# A nanobody against holo-[acyl-carrier-protein] synthase

The nanobody covers a largely hydrophobic stretch of β-strands on holo-[acyl-carrier-protein] synthase from Pseudomonadota, along with a polar rim beside a helix. All structures and binding outcomes here are computed predictions, not assay results.

Target sequence: MIGTDIIDKRRIATLYQKHGQRLAEKILHPDELAQLPAQKDPVRYLALRWAAKEALGKAFGTGLRAPLVMPAICLSKNALGAPAFAPTIVVQTMQTARHIAQIHLSLSDEHDYAVAFVWCEAAR

Starting nanobody: QVQLVESGGGMVQPGGSLRLSCAASGFTLSSYAMSWVRRAPGKGPEWVSTIIPSGKGTSYADSVKGRFTISRDNAKNTLYLQMNSLKPEDTALYYCARMHSSGSSFGRLHWGQGTQVTVSS

Backbone model:
Amino acid sequence: MIGTDIIDKRRIATLYQKHGQRLAEKILHPDELAQLPAQKDPVRYLALRWAAKEALGKAFGTGLRAPLVMPAICLSKNALGAPAFAPTIVVQTMQTARHIAQIHLSLSDEHDYAVAFVWCEAAR
Amino acid sequence: QVQLVESGGGMVQPGGSLRLSCAASGFTLSSYAMSWVRRAPGKGPEWVSTIIPSGKGTSYADSVKGRFTISRDNAKNTLYLQMNSLKPEDTALYYCARMHSSGSSFGRLHWGQGTQVTVSS
Repeated sequence: MIGTDIIDKRRIATLYQKHGQRLAEKILHPDELAQLPAQKDPVRYLALRWAAKEALGKAFGTGLRAPLVMPAICLSKNALGAPAFAPTIVVQTMQTARHIAQIHLSLSDEHDYAVAFVWCEAAR
Repeated sequence: QVQLVESGGGMVQPGGSLRLSCAASGFTLSSYAMSWVRRAPGKGPEWVSTIIPSGKGTSYADSVKGRFTISRDNAKNTLYLQMNSLKPEDTALYYCARMHSSGSSFGRLHWGQGTQVTVSS
């Protein structure tokens, strides 16, 4: 099960300028929202998380709809400092129901785009 | 119908180079973000590189930065991966994949059948 997404950061910049905190609250988990004021590039921070969360919804085969809404998903870092999904209740529940042993996340951005790749490794 | 056909794999010694090709049919390659993904023996898929629709933006996994270059030829509807300074850990089956984009309908990721790259002494 693999999901991918690419997001135009310029669109995120426009939405953030127009909606500010409301946009951030629609994209971010509370723990991620708490970190937003410290971000040097809040548009990049939002775009990467949006792309990652869209890719997860695609990898689960459901898209981003209840219970898997964007604020229910939290990105973190693993022991190596690489991006990962935190084991929030909704993500863990869906992971277990789908017999997924591990969720792998790759993130990158370039000038105007954020790219996410999610691979759900099947349990044995 | 969407098809992706990878080619250009083979056996090389460490330090060698290969150029992979991905021929696309059933869609206009330049309208989509395209990726290379590899699968080493006994391991799951690993993202390698992505090129965005405009062709101006590329991204690479840390393990291949500076050694691999993704590109495309829109006239031939073909995606490429230039691989230099190959290492034994680059040994894998290499796939090209059409990425989903935001605002698209849900769809399954489209893959080729892959091309084998083997790096050994």

Numbering runs sequentially along each chain, without an antibody scheme. Residues belong to the binder unless marked as the target's.

At the start, framework residues Val37, Pro45, Trp47 and Trp111 cover target Ile2, Ser108, Phe117 and Trp119. CDR2 lies against target Ile6, Tyr113 and Val115, while CDR3 runs along the target's first strand to the helix. Each mutant is compared with the reference, the best design so far.

## CDR2 and the base of CDR3

Note on S59Q+M99S: predicted binding goes down. In the reference, CDR2 Ser59 grazes target Ser108, Asp109 and Glu110, and CDR3 Met99 rests on target Thr4. The mutant has no reliable pose, so lost packing from the shorter side chain at 99 is only a possible cause.

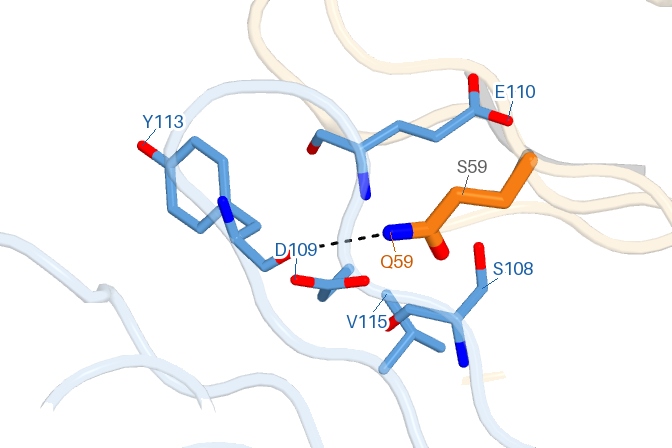
S59Q near target Ser108, Asp109 and Glu110, with the old side chain gray, the new one orange and target residues blue. Throughout, dashed lines are the polar contacts of just the one model drawn; the text goes by what most predictions agree on, which may be fewer bonds.

Predicted binding strength for A33K+I52V+L109H seems lower than for the reference. Beforehand, CDR1 Ala33 skims target Ile6, CDR2 Ile52 meets target Ile6 and Tyr113, and CDR3 Leu109 covers target Ile2 and Thr4. This mutant also cannot be placed with confidence. Lysine and histidine may be too polar for these surroundings.

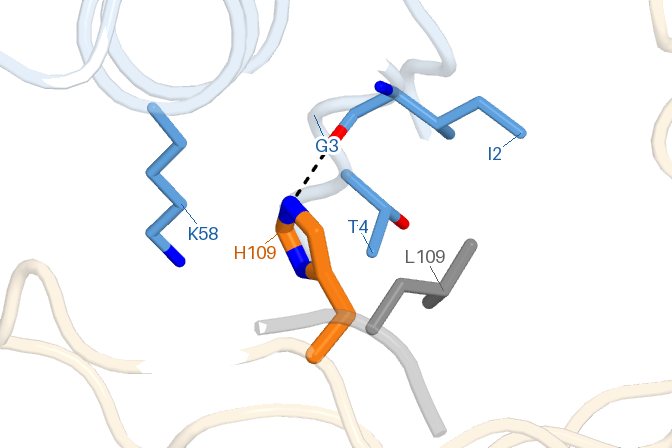
L109H beside target Ile2, Gly3 and Thr4.

Applied to the reference, H100N is predicted to be about binding-neutral. CDR3 His100 leans on target Lys58, which the smaller asparagine hardly reaches. Phe106 gains contact with target Gly61, perhaps compensating. The starting design remains the reference.

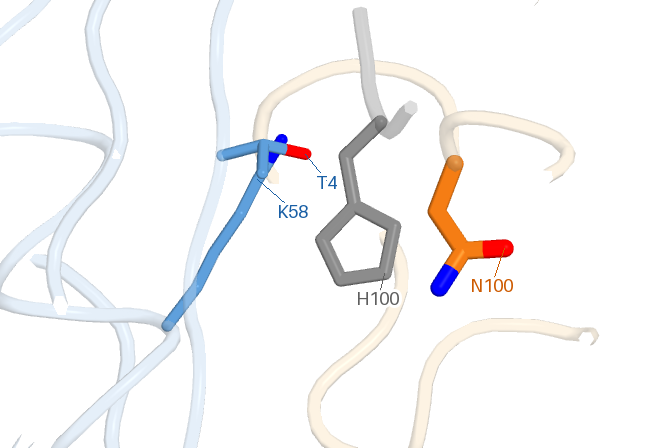
H100N with target Thr4 and Lys58.

## The polar rim and the strand edge

Note on K56D+S101P+F106Y: computed binding goes up. In CDR3, Phe106 only brushes target Lys58, whereas Tyr106 settles on target Gly61 and Thr62 and hydrogen-bonds to target Arg65. Position 101 stays marginal, and CDR2 position 56 has no steady contact either way. The added hydroxyl may help, as may a loop stiffened by proline, but the effects cannot be separated. All three mutations carry forward.

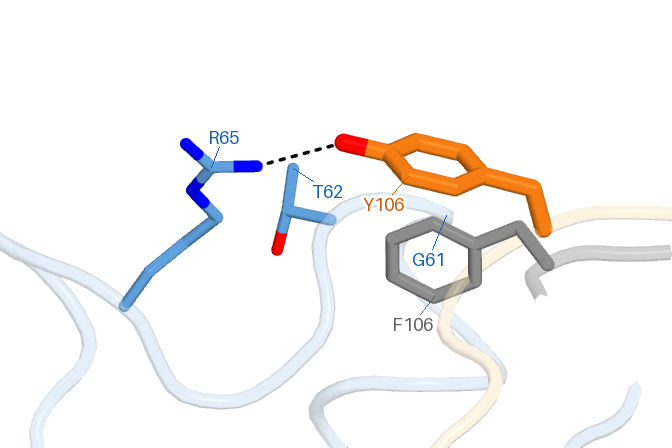
F106Y by target Gly61, Thr62 and Arg65, with the old binder laid onto the new pose.

Modelled binding for M99G+H100P seems far weaker than for the reference. There, Met99 spans target Thr4, Asp5 and Ile6, and His100 contacts target Lys58. No dependable pose emerges for the mutant. Glycine removes a packing side chain and proline restricts the backbone, so either could unsettle the base of CDR3.

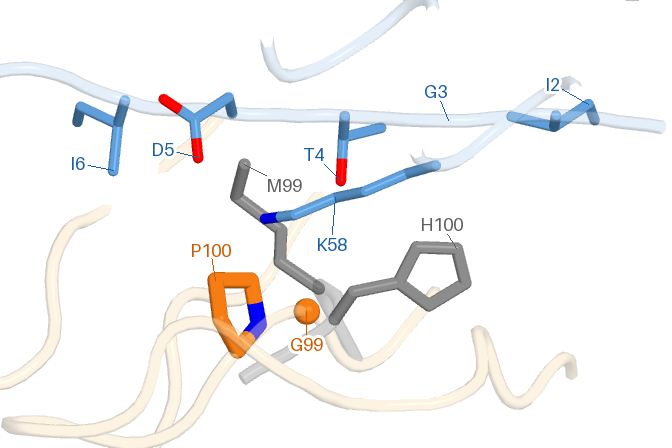
M99G+H100P laid onto the earlier design's pose, near target Thr4, Asp5, Ile6 and Lys58.

Applied to the reference, T58Y+S59N+S105N makes little predicted difference. In CDR2, position 58 trades a faint contact with target Glu110 for packing against target His111. Asn59 keeps serine's hydrogen bond to target Ser108, while its packing shifts from target Val115 to target Ser108 and Glu110. In CDR3, Asn105 gives up serine's light contacts with the rim. The His100 backbone gains a hydrogen bond to target Lys58, but Tyr106 loses its bond to target Arg65. These exchanges may cancel, and the reference stands.

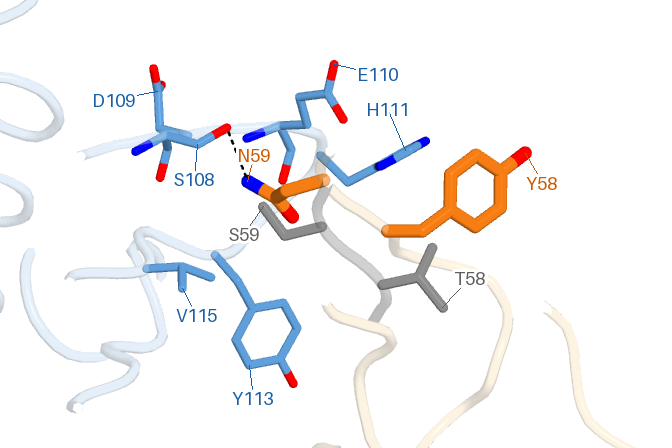
T58Y+S59N near target Ser108, Glu110, His111 and Val115.

Note on M99I+Y106S: expected binding rises. The direct contacts do not explain this, since Ile99 retains only target Thr4 and Ser106 loses tyrosine's hold on the rim. Elsewhere, the backbones of Tyr60, His100 and Gly103 gain hydrogen bonds to target Glu110, Lys58 and Glu54, respectively. The pair may let the main chain seat better. This mutant becomes the reference.

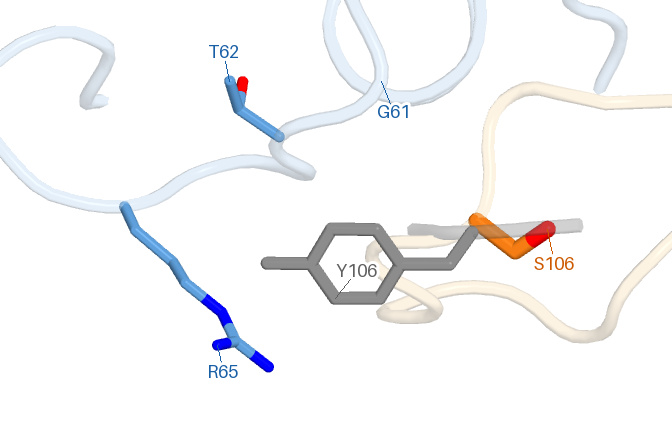
Y106S with target Gly61, Thr62 and Arg65.

## CDR3 between the first strand and the helix

Computed binding strength for A33I+G103A+R108W seems far lower than for the reference. Ile33 firms up contact with target Ile6, and Trp108 reaches target Ile2 and Gly3, where arginine has no steady partner. Ala103 rests on target Lys58 in place of glycine's backbone bond to target Glu54. The Lys65 salt bridge to target Glu110 and the Ser102 hydrogen bond to target Asp5 also disappear. Added bulk appears to displace useful polar contacts.

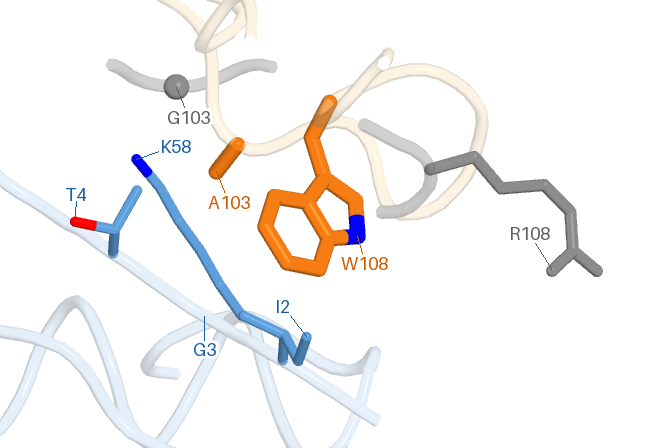
G103A+R108W near target Ile2, Gly3 and Lys58, with the old binder laid onto the new pose.

Applied to the reference, S105T is modelled as roughly binding-neutral. Its main-chain hydrogen bond moves from target Thr62 to target Gly63, and threonine touches target Arg65. Ser102 gains a bond to the backbone of target Ile6. A contact made through the main chain plausibly tolerates either small side chain. Ser105 stays.

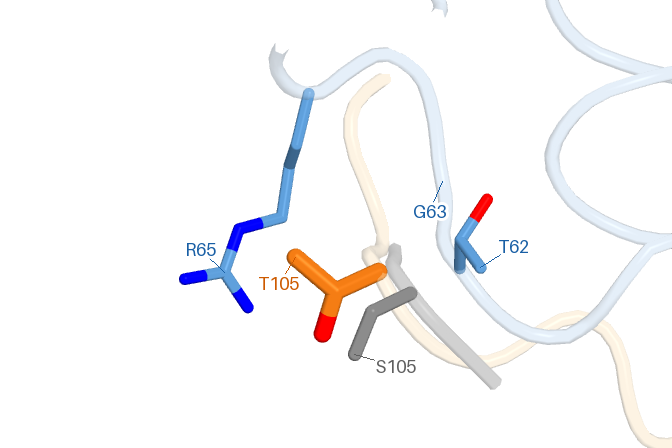
S105T beside target Thr62, Gly63 and Arg65.

Note on L29I+I99F+H100P: predicted binding falls sharply. CDR1 position 29 makes no steady target contact in either form. Phe99 extends beyond target Thr4 to target Asp5, Ile6 and Val115, but Pro100 lacks histidine's backbone bond to target Lys58. Tyr60 and Lys65 lose contacts with target Glu110, and Ser102 loses its bond to target Asp5. Both mutants containing Pro100 fare badly, which casts suspicion on proline, although both also alter position 99.

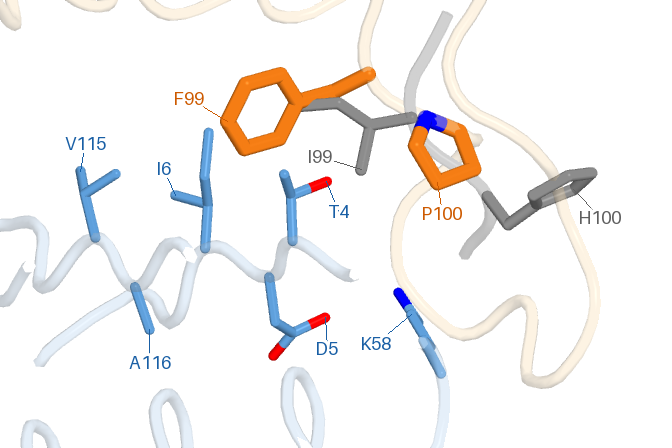
I99F+H100P among target Thr4, Asp5, Ile6, Lys58 and Val115.

## CDR2 around target Tyr113

Predicted binding strength for I52T seems far higher than for the reference. Threonine keeps isoleucine's contact with target Tyr113 but releases target Ile6, which Thr50 now covers. Asp56, carried from an earlier mutant, gains a hydrogen bond to target Tyr113. The smaller, more polar residue probably lets its neighbours settle against the strands. Valine, similar in size, appears only alongside other mutations, so the roles of size and polarity remain unresolved. I52T joins the reference.

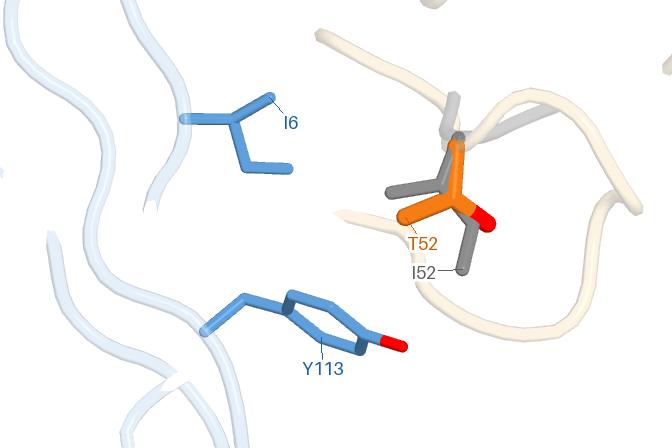
I52T with target Ile6 and Tyr113.

Applied to the reference, G57L+S59M strongly disfavors modelled binding. Gly57 only skims target Tyr113, while leucine presses on both it and target His111. Met59 spreads across target Ser108, Asp109, Glu110, Tyr113 and Val115 but forfeits serine's hydrogen bond. The contacts just gained by Thr50 and Asp56 vanish, suggesting that the larger side chains push CDR2 out of place.

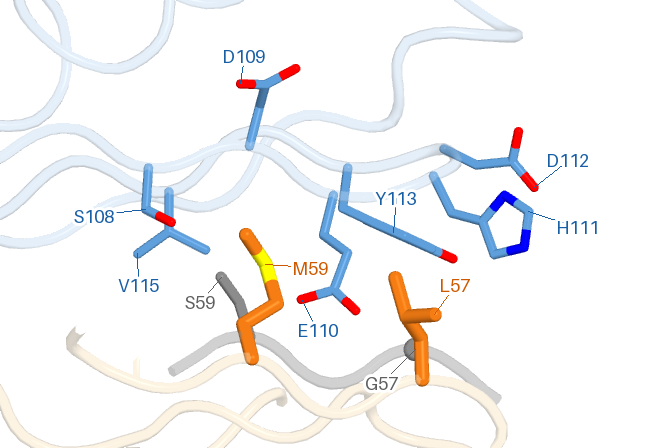
G57L+S59M against target Ser108, Glu110, His111 and Tyr113.

## CDR3 around target Asp5

Note on S102G+G107S: computed binding goes down. Without a hydroxyl, Gly102 loses the hydrogen bond to target Asp5 and makes only glancing contacts. Position 107 stays loosely associated with target Ile2, Lys58 and Gly61, while Ser105 loses its backbone bond to target Gly63. The missing bonds are a likely cause.

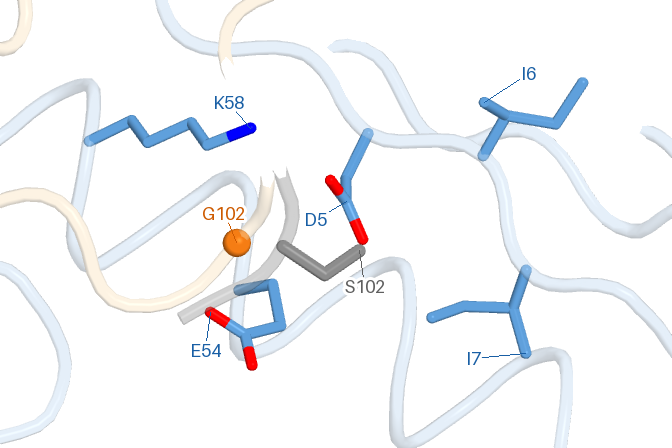
S102G near target Asp5, Glu54 and Lys58.

Expected binding for P101Q+S102R+S105K seems far weaker than for the reference. Gln101 drops proline's faint contacts, and Arg102 lies against target Ile7 instead of bonding to target Asp5. Lys105 loses the backbone bond to target Gly63 and sits beside target Arg65, where like charges probably repel. The Gly103 bond to target Glu54 also goes.

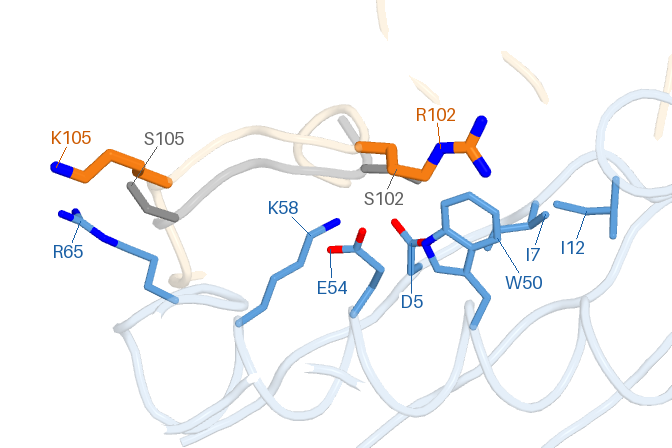
S102R+S105K with target Asp5, Ile7, Glu54 and Arg65.

Applied to the reference, S102Y+S105T+S106Y is predicted to disfavor binding heavily. Tyr102 exchanges the bond to target Asp5 for packing and a hydrogen bond with target Arg11. Thr105 lets go of target Gly63, and position 106 moves from grazing target Lys58 to resting on target Gly61. Thr50 loses target Ile6, and Gly103 loses its bond to target Glu54. Since Thr105 and Tyr106 are tolerated in earlier backgrounds, Tyr102 is the likeliest cause, though it is not isolated.

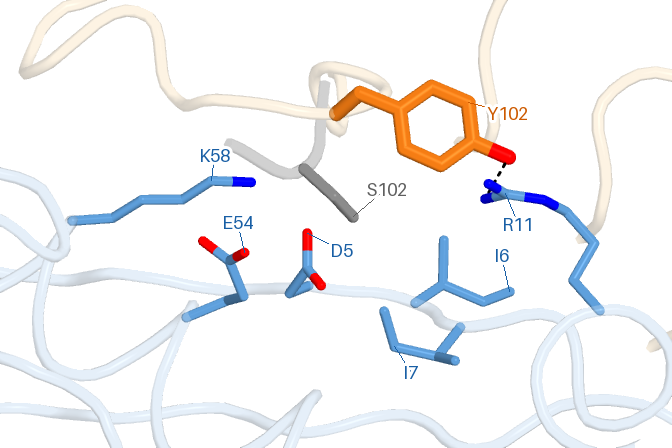
S102Y near target Asp5, Arg11 and Glu54.

## The whole interface

The best design overall is the start plus I52T+K56D+M99I+S101P+F106S. Its interface is confidently modelled, and its predicted binding is far better than the start's.

Final nanobody: QVQLVESGGGMVQPGGSLRLSCAASGFTLSSYAMSWVRRAPGKGPEWVSTITPSGDGTSYADSVKGRFTISRDNAKNTLYLQMNSLKPEDTALYYCARIHPSGSSSGRLHWGQGTQVTVSS

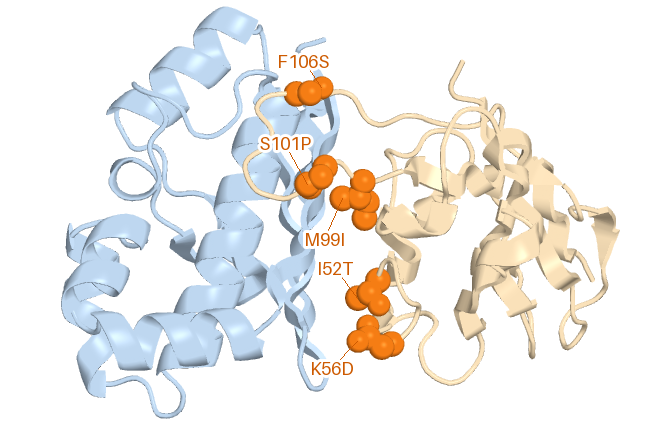
The final complex, with the target pale blue, the binder pale orange and side chains that differ from the start as orange spheres.

The predictions favor hydrophobic cover over target Ile2, Thr4, Val115, Phe117 and Trp119. It comes from Ile99, Leu109 and framework Val37, Pro45, Trp47 and Trp111, although the framework is never varied. A medium aliphatic side chain appears to suit position 99.

In CDR2, they favor compact polar residues: Thr52 against target Tyr113, Thr50 on target Ile6 and Val115, and Asp56 and Ser59 hydrogen-bonded to target Tyr113 and Ser108, respectively. Thr52 has the clearest individual support. Nearby, framework Lys65 pairs with target Glu110.

In CDR3, they favor serine at 102 for target Asp5, and a loop shape that lets the backbones of His100, Gly103 and Ser105 bond to target Lys58, Glu54 and Gly63. Judging from combined mutations, they disfavor proline at 100, very small residues at 99, bulk at 57, 59 or 102, and positive charge beside target Arg65. On this surface, extra packing repeatedly accompanies weaker predicted binding when it displaces these hydrogen bonds.